The target was a PF14137 domain protein from Leptospira.

Target sequence: MNIEKFKNDNLSKYLIQKLSEEKPDWFSEINFKKNQYEDSYFINLKFLSKGFQTFLLTTEGDELSVFMDFFHTHFYGDYDEMYQEAVHFIQDITEEKLITVSASVKDEKWFYSTCIEPIEIEKEINDIFLKKSHSKIIIQSFLNTFNRVIYGTRKK

Starting nanobody, numbered sequentially along its chain: QVQLQESGGGLVAAGGSLRLSCAASGNINSFYRMGWYRQAPGKERELVASIFSDGITYYADSVKGRFTISRDNAKNTVYLAMASLKPEDTAVYYCAAFERTIFGSGDPRVRSESYWGQGTQVTVSS

Backbone model:
């Protein structure tokens, strides 16, 4: 699908142009989803990763987001700010300068996710277990270098 | 609690040059991104140039090739060298610094802290 008229999708047009010029090899596909309430489209830019099953850069109106399995974050501001910060963040992820840590507890509706530098992994694991000793922890990285699943044990 | 102070603004003829300075009271090495912004009368504030903690720079299309952002960590100062100035560059220029906050999935997001200077006027005459 070629980009057609996006009356209310100025962020999406901006991103496609900038990424095509500056980062043409970053994404494997572009998906468009029609907004049922407006004459516009949401954009999903997919990235291939050994360590993340889903890795998306997405737009919704003036909101830019990155999703990586259990982790997501949002960017706000003018389009140049959003672009610079998102591109820099994605580059940190692809170079494994940043990795994701996610945690949950089976019997609770508690879910936690964050990004850290790899050197902080052991501290983050310890901090999570101090809060919830029987947590399931999932560590993921772009090249699968640091991927790990860790289960806590219940105290007697 | 970082304070930022801009200097180096003034009146300059079209085609001229200026160098803006932004002195920080705190350690600029700790910021994820520092940037120069400008606001002309009746317009929204806009990003002009950014420098990230790893030295990567970015420029708005309107200033690319004419402006250069740089950083001197020893002097705790960020600069904006402006060349080939045009009347359209007339604005108040602001220095800003941004921390980065990690966001959790499903949790409330914590926005990055930001620090702003008071601004310095740049006027380019034709």
């Amino acid at each position: 699908m070629n980009i057609e008229k996006f009356k209310n999708d100025n962020l999406s047009k901006y991103l496609i142009q900038k990424l095509s010029e500056e980062k043409p090899d970053w994404f494997s596909e572009i998906n468009f989803k029609k907004n049922q309430y407006e004459d516009s489209y949401f954009i999903n830019l997919k990235f291939l990763s050994k360590g993340f099953q889903t890795f998306l850069l997405t737009t919704e109106g003036d909101e830019l987001s990155v999703f990586m399995d259990f982790f997501h974050t949002h960017f706000y501001g003018d389009y140049d700010e959003m672009y610079q910060e998102a591109v820099h963040f994605i580059q940190d992820i692809t170079e494994e300068k940043l990795i994701t840590v996610s945690a949950s507890v089976k019997d609770e509706k508690w879910f936690y996710s964050t990004c850290i530098e790899p050197i902080e992994i052991e501290k983050e694991i310890n901090d999570i277990f101090l809060k919830k000793s029987h947590s399931k922890i999932i560590i993921q990285s772009f090249l699968n270098t640091f991927n790990r699943v860790i289960y806590g044990t219940r105290k007697k | 609690q970082v304070q930022l102070q801009e200097s180096g603004g003034g009146l300059v003829a079209a085609g001229g040059s200026l160098r803006l300075s932004c002195a920080a009271s705190g350690n600029i090495n700790s910021f994820y991104r520092m940037g120069w912004y400008r606001q002309a009368p009746g317009k929204e504030r806009e990003l002009v140039a950014s420098i990230f903690s790893d030295g990567i720079t970015y420029y708005a299309d309107s200033v690319k090739g004419r402006f250069t952002i740089s950083r001197d960590n020893a002097k705790n100062t960020v600069y904006l060298a402006m060349a080939s100035l045009k009347p359209e560059d007339t604005a108040v220029y602001y220095c800003a610094a941004f921390e980065r906050t990690i966001f959790g999935s499903g949790d409330p997001r914590v926005r990055s802290e930001s620090y702003w200077g008071q601004g310095t006027q740049v006027t380019v005459s034709s």

All structures and outcomes described here were computed with a model and have not been checked by experiment.

## Trial 1: positions 58 and 100

The first trial changed the binder's tyrosine 58 to tryptophan in CDR2 and arginine 100 to glycine in CDR3. Tyr58 had rested against target Gln84, and Arg100 had formed a salt bridge with target Asp92.

The variant ranked far below the starting design, which remained the incumbent. It could not be placed reliably on the target, so the bulkier ring, the lost charge and a looser loop were all possible causes.

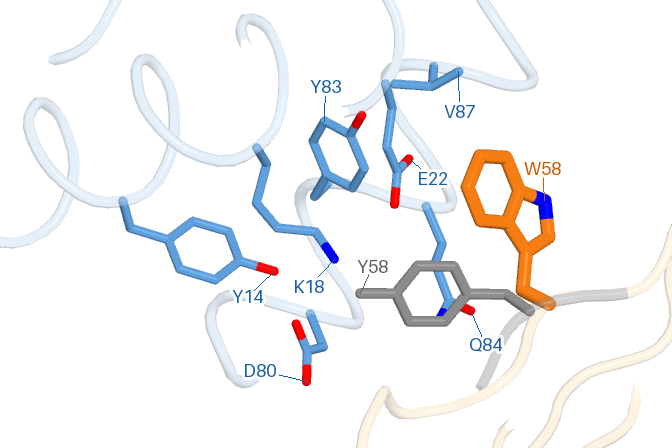
Tyrosine 58 to tryptophan near target Gln84 and Val87, with the old side chain gray, the new one orange and target residues blue. These views use one predicted model apiece and draw its polar contacts as dashes; the text goes by what most predictions agree on, which may be fewer bonds.

## Trial 2: positions 102 and 105

CDR3 received two substitutions, isoleucine 102 to proline and serine 105 to asparagine. Ile102 had no lasting target contact, while Ser105 had hydrogen-bonded to target His72 and leaned on Phe111.

Computed binding went up, and this became the incumbent. Asn105 lay against target Tyr112 and paired backbones with Ser113. Binder Phe103 also reached target Thr114, and binder Arg109 formed a salt bridge with target Glu63. Pro102 stayed off the target but may have stiffened the loop; neither substitution could be credited alone.

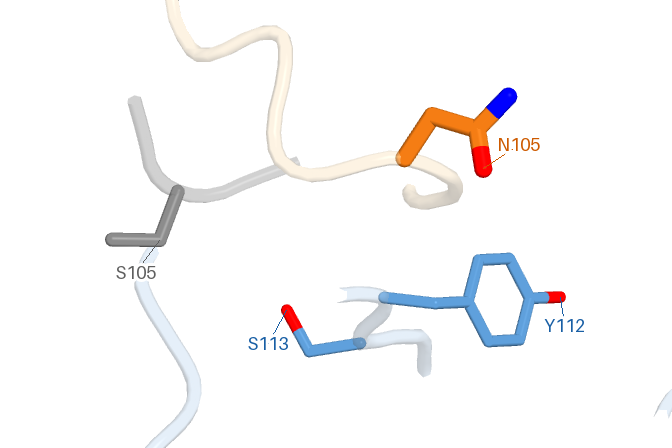
Serine 105 to asparagine beside target Tyr112 and Ser113, with the old binder laid onto the new pose.

## Trial 3: position 105

Changing asparagine 105 to isoleucine replaced the binder residue lying along target Tyr112 and Ser113.

The ranking hardly moved, and the incumbent was kept. Ile105 lost the backbone pairing but nestled against target Phe111 and Ser113, while binder Tyr58 reached target Val87. Nonpolar packing may have offset the missing hydrogen bond.

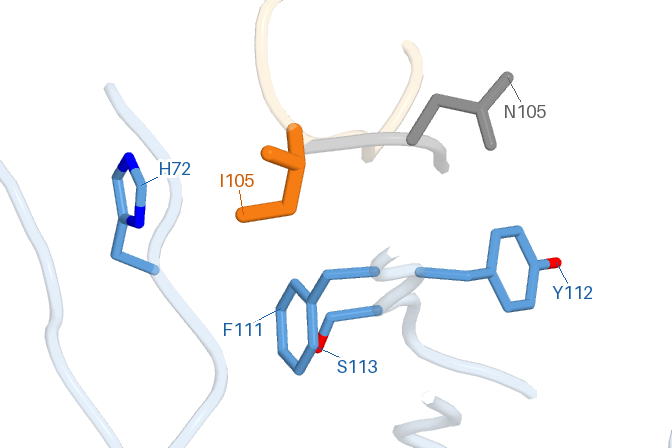
Asparagine 105 to isoleucine among target His72, Phe111, Tyr112 and Ser113.

## Trial 4: positions 104 and 111

This trial combined glycine 104 to aspartate with arginine 111 to phenylalanine in CDR3. Gly104 had grazed target Ser113 and Thr114, and Arg111 had lain against target Tyr76.

Computed binding fell sharply, and no dependable complex emerged. A carboxylate may have been costly so close to the target's strand, or the arginine's charge may have been missed.

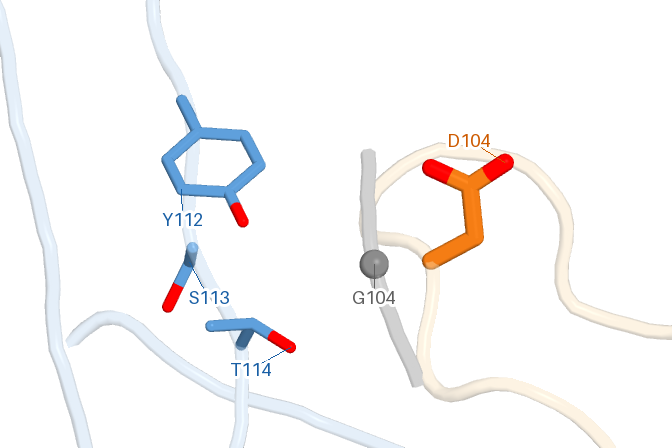
Glycine 104 to aspartate near target Tyr112, Ser113 and Thr114.

## Trial 5: positions 103 and 104

Next came phenylalanine 103 to tyrosine and glycine 104 to arginine. Binder Phe103 had occupied a largely nonpolar patch of target Phe71, Thr73, Phe89, Thr114 and Cys115, with Gly104 skimming the adjacent strand.

The pair was computed to be strongly unfavorable, leaving no trustworthy pose to inspect. Either added polar group could have been hard to bury.

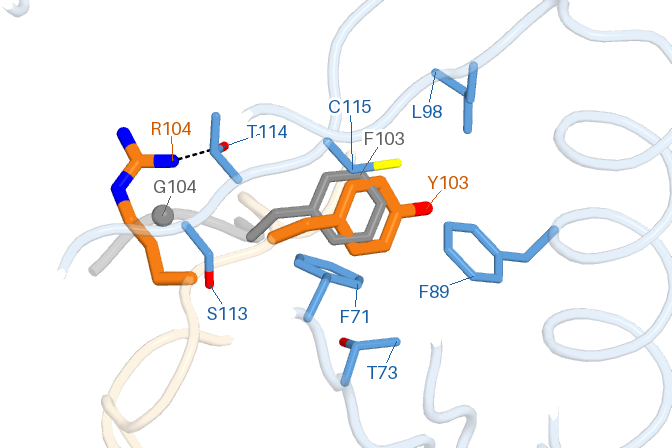
Phenylalanine 103 to tyrosine and glycine 104 to arginine near target Phe71, Phe89 and Ser113.

## Trial 6: positions 50 and 103

Serine 50 to threonine, in CDR2, accompanied phenylalanine 103 to tyrosine. Ser50 had hydrogen-bonded to target Gln84, and Phe103 had filled the nonpolar patch.

This variant ranked far lower, and its placement was uncertain. Crowding by threonine's methyl group and burial of tyrosine's hydroxyl were both plausible causes.

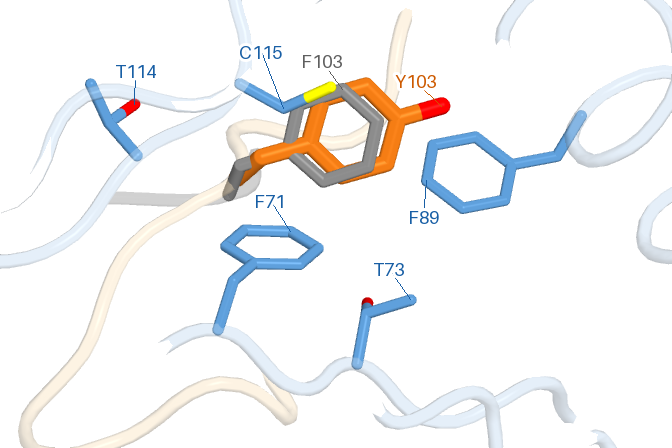
Phenylalanine 103 to tyrosine among target Phe71, Thr73, Phe89, Thr114 and Cys115.

## Trial 7: positions 33, 103 and 108

The substitutions were arginine 33 to lysine in CDR1, and phenylalanine 103 to tyrosine and proline 108 to valine in CDR3. Arg33 had formed salt bridges with target Glu81 and Glu85, Phe103 had sat in its patch, and the Pro108 backbone had hydrogen-bonded to target Tyr76.

Computed binding went down. Lys33 kept the salt bridges but stopped packing against Glu85, Tyr103 stayed in the patch, and Val108 lost touch with the target. Binder Arg109 also released target Glu63. These losses apparently outweighed contacts gained elsewhere.

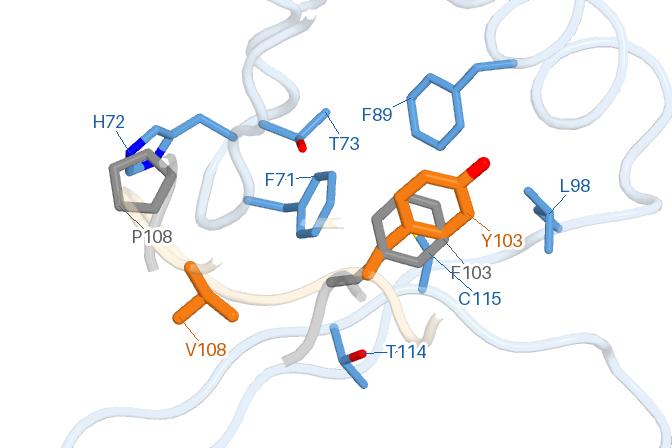
Phenylalanine 103 to tyrosine and proline 108 to valine, with target Phe71, His72, Phe89 and Leu98.

## Trial 8: positions 29 and 107

Asparagine 29 to serine in CDR1 and aspartate 107 to glutamate in CDR3 replaced residues that had no persistent target contact.

The design ranked higher and became the incumbent. Ser29 remained free, and Glu107 only brushed target His72 and His74. Elsewhere, binder Tyr58 met target Val87 and binder Arg111 formed a salt bridge with target Glu81, suggesting an indirect benefit.

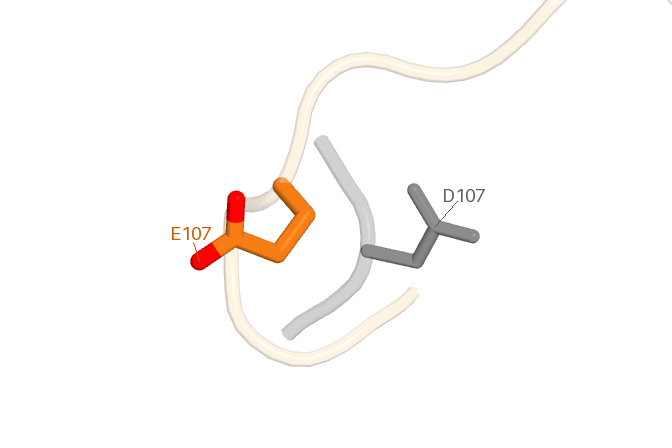
Aspartate 107 to glutamate, with no target residue near enough to draw.

## Trial 9: positions 32 and 103

Tyrosine 32 to histidine, in CDR1, was paired with phenylalanine 103 to tyrosine. Tyr32 had touched target Glu85 and His88, hydrogen-bonding to the latter; Phe103 had contacted target Phe71, Thr73, Phe89 and Cys115.

The combination was computed to be unfavorable. His32 hydrogen-bonded to Glu85 and Tyr103 kept the same neighbors, but binder Arg100 and Arg111 lost their salt bridges. Every Tyr103 variant had ranked lower, which cast suspicion on its hydroxyl, although it was never tested alone.

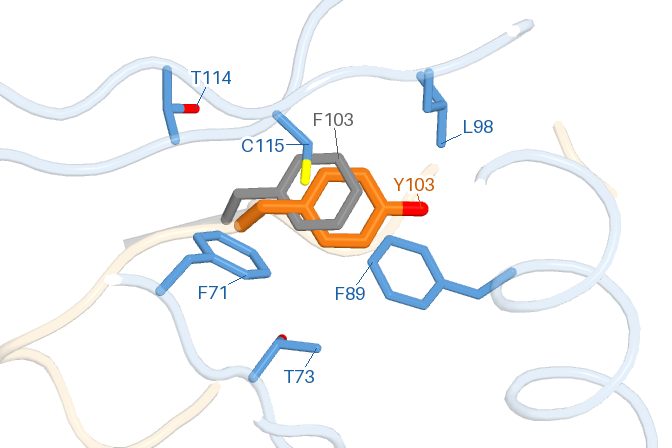
Phenylalanine 103 to tyrosine beside target Phe71, Thr73, Phe89 and Cys115.

## Trial 10: positions 32, 100 and 104

This trial joined tyrosine 32 to histidine with arginine 100 to lysine and glycine 104 to isoleucine. Tyr32 had contacted target Glu85 and His88, Arg100 had paired with target Asp92, and Gly104 had skimmed target Phe71, His72 and Ser113.

Computed binding rose, and all three substitutions were carried forward. His32 hydrogen-bonded to Glu85, Lys100 lost the salt bridge, and Ile104 still touched only lightly. New hydrogen bonds joined the binder's Phe103 backbone to target Thr114 and binder Asn105 to the target's His72 backbone. Better seating of CDR3 may explain the gain, and the Asp92 bridge appeared dispensable.

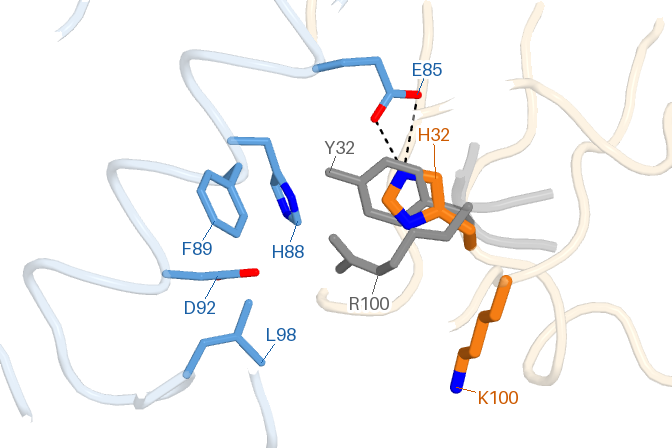
Tyrosine 32 to histidine and arginine 100 to lysine near target Glu85, His88 and Asp92.

## Trial 11: position 52

Phenylalanine 52 to threonine replaced a CDR2 ring that had lain across Glu85 and His88 on a target helix.

Computed binding dropped steeply, and the model found no convincing pose. As the only substitution, it suggested that the helix needed a broad packing surface that threonine could not supply.

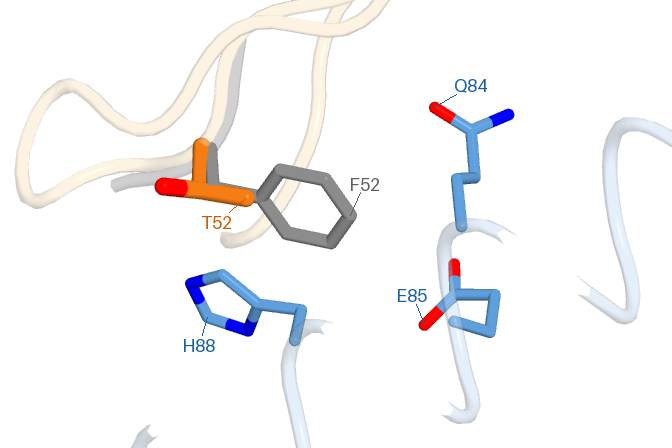
Phenylalanine 52 to threonine near target Gln84, Glu85 and His88, with the variant laid onto the earlier pose.

## Trial 12: position 113

The substitution was glutamate 113 to alanine, at a CDR3 position with no stable target contact.

This variant ranked higher and took over as incumbent. Ala113 also stayed off the target, so contacts did not explain the result. Removing a negative charge may have eased repulsion from the acidic target surface.

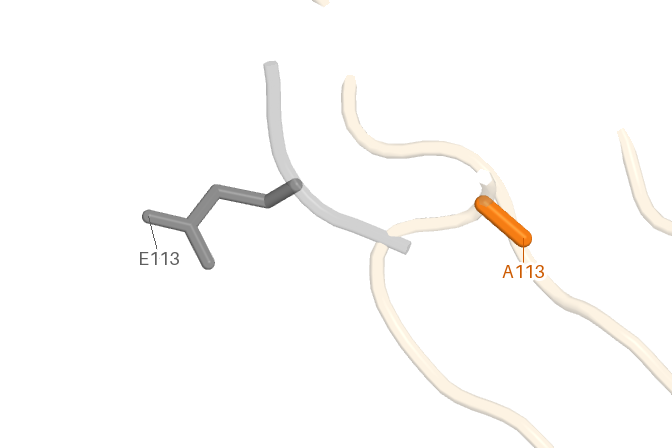
Glutamate 113 to alanine, with the old binder laid onto the new pose and no target residue close enough to draw.

## Trial 13: positions 33 and 58

Arginine 33 to tyrosine came with tyrosine 58 to asparagine. Binder Arg33 had bridged target Glu81 and Glu85, and binder Tyr58 had covered target Gln84 and Val87.

The result ranked far lower and lacked a reliable pose. Loss of charge pairing, aromatic packing or both probably loosened the modelled hold on the helix.

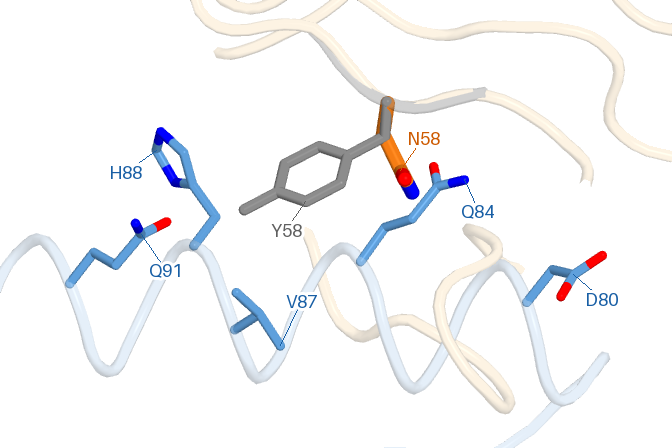
Tyrosine 58 to asparagine near target Gln84 and Val87, with the variant laid onto the earlier pose.

## Trial 14: positions 52 and 111

The binder received phenylalanine 52 to arginine and arginine 111 to tyrosine. Phe52 had rested on target Glu85 and His88, whereas Arg111 now only grazed target Glu81.

These were computed to be highly unfavorable. Arg52 kept the His88 contact and formed a salt bridge with target Asp92, and Tyr111 met target Phe75 and Glu85. However, binder Asp54 lost His88, and binder Arg33 stopped packing against Glu85. The new contacts apparently could not repay a disturbed fit along the helix.

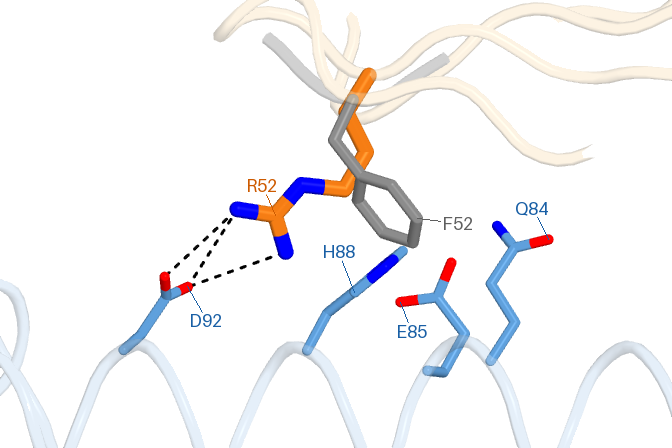
Phenylalanine 52 to arginine among target Gln84, Glu85, His88 and Asp92.

## Trial 15: positions 32 and 105

Histidine 32 to tyrosine and asparagine 105 to serine restored two starting residues. His32 had hydrogen-bonded to target Glu85; Asn105 had touched target Phe71 and hydrogen-bonded with His72 and Ser113.

Computed binding went far down. Tyr32 still bonded to Glu85, and Ser105 kept the bonds to the target's backbone but lost the one to the His72 side chain. Binder Arg33 and Phe52 no longer packed against Glu85. These modest shifts only partly explained so large a fall.

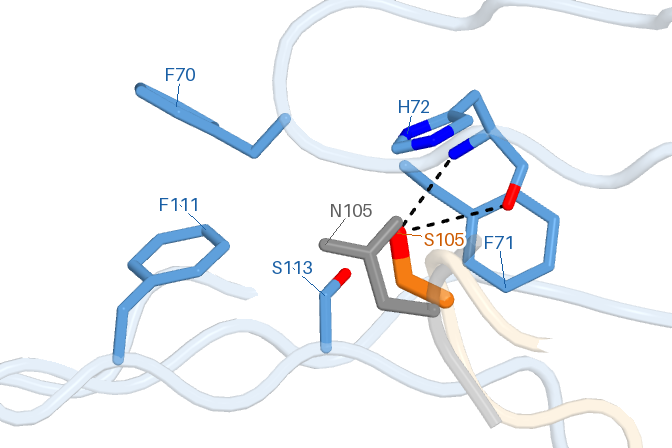
Asparagine 105 to serine near target Phe71, His72 and Ser113.

## Trial 16: position 98

Phenylalanine 98 to arginine altered a CDR3 residue that had made only glancing contact with target Glu81.

The variant ranked lower. Arg98 formed a salt bridge with target Glu85, while binder Arg33 lost its packing there. The two arginines may have competed for the same glutamate.

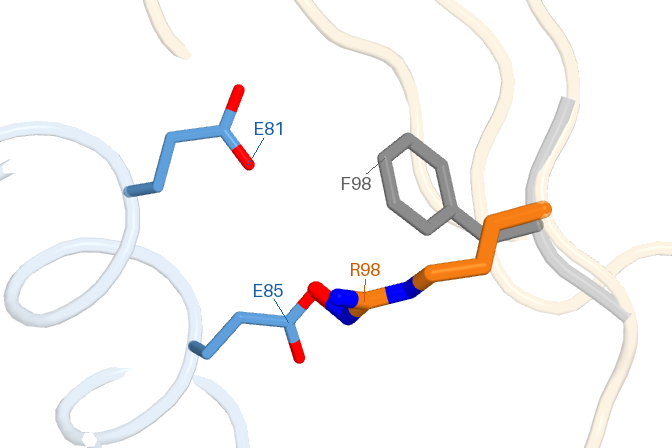
Phenylalanine 98 to arginine beside target Glu81 and Glu85.

## Trial 17: positions 29, 32 and 105

Serine 29 to asparagine was combined with histidine 32 to tyrosine and asparagine 105 to serine. Ser29 had no regular partner, His32 had bonded to target Glu85, and Asn105 had engaged target Phe71, His72 and Ser113.

Computed binding decreased greatly. Asn29 stayed free, Tyr32 and Ser105 behaved as in trial 15, and binder Arg109 slipped off target Thr73. The shared pair of substitutions was the likely cause, though their separate effects remained unknown.

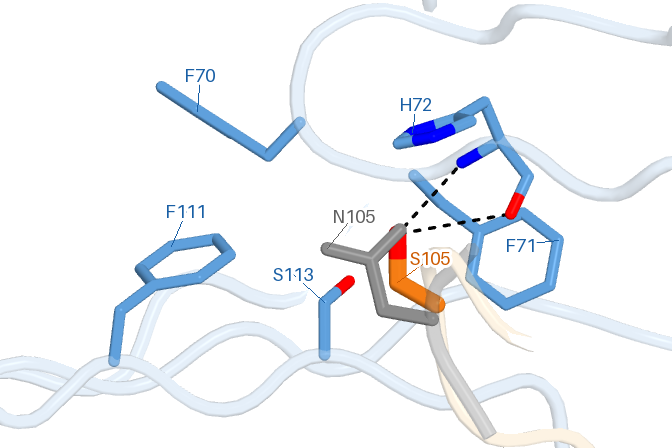
Asparagine 105 to serine among target Phe70, Phe71, His72, Phe111 and Ser113.

## Trial 18: positions 103 and 105

Phenylalanine 103 to tryptophan and asparagine 105 to arginine enlarged two CDR3 side chains. Phe103 had packed against target Phe71, Phe89, Leu98 and Cys115, and Asn105 had engaged target Phe71, His72 and Ser113.

Computed binding was essentially unchanged, so the incumbent stayed. Trp103 held the patch and added target Thr73. Arg105 kept the Ser113 backbone pairing and reached target Phe70 and Phe111, but lost the hydrogen bonds to His72. Gains and losses may have cancelled.

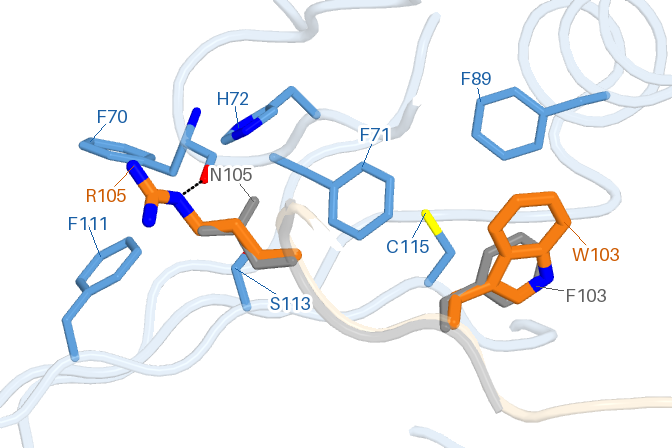
Phenylalanine 103 to tryptophan and asparagine 105 to arginine near target Phe70, Phe71, His72, Phe89 and Ser113.

## The final design and what the predictions favored

The best design came from trial 12 and ranked far above the start. It carried asparagine 29 to serine, tyrosine 32 to histidine, arginine 100 to lysine, isoleucine 102 to proline, glycine 104 to isoleucine, serine 105 to asparagine, aspartate 107 to glutamate and glutamate 113 to alanine.

Final sequence: QVQLQESGGGLVAAGGSLRLSCAASGNISSFHRMGWYRQAPGKERELVASIFSDGITYYADSVKGRFTISRDNAKNTVYLAMASLKPEDTAVYYCAAFEKTPFINGEPRVRSASYWGQGTQVTVSS

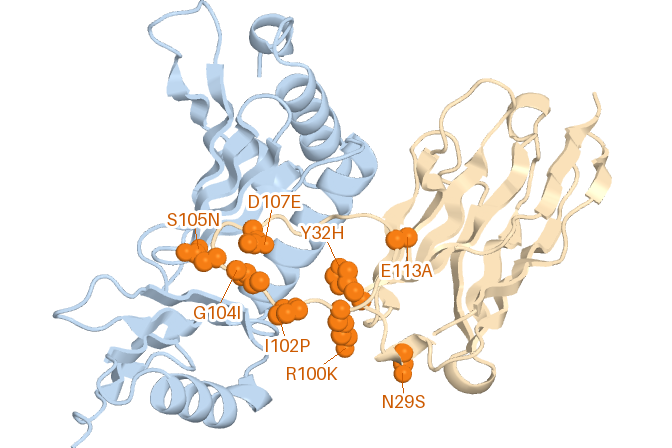
The whole final complex, with the target pale blue, the binder pale orange and side chains that differ from the start as orange spheres.

Along the target's helix, the predictions favored a binder with arginine at 33 facing Glu81 and Glu85, an aromatic ring at 52 over Glu85 and His88, and tyrosine at 58 over Gln84 and Val87. Binder His32, Tyr37, Ser50 and Asp54 added hydrogen bonds there.

Along the target's strands, they favored a nonpolar aromatic ring at binder position 103 and CDR3 backbone pairing with target His72, His74 and Ser113. Asparagine suited position 105, though designs with isoleucine or arginine ranked similarly. Away from the contacts, alanine was preferred to glutamate at binder position 113.

The clearest choices to avoid were threonine at 52 and arginine at 98. Evidence from combined substitutions also argued against arginine at 52, tyrosine at 103, a charge at 104, replacing Arg33 or Tyr58, and restoring Tyr32 together with Ser105. Overall, the predictions favored preserving the packing on the helix over adding salt bridges at its expense.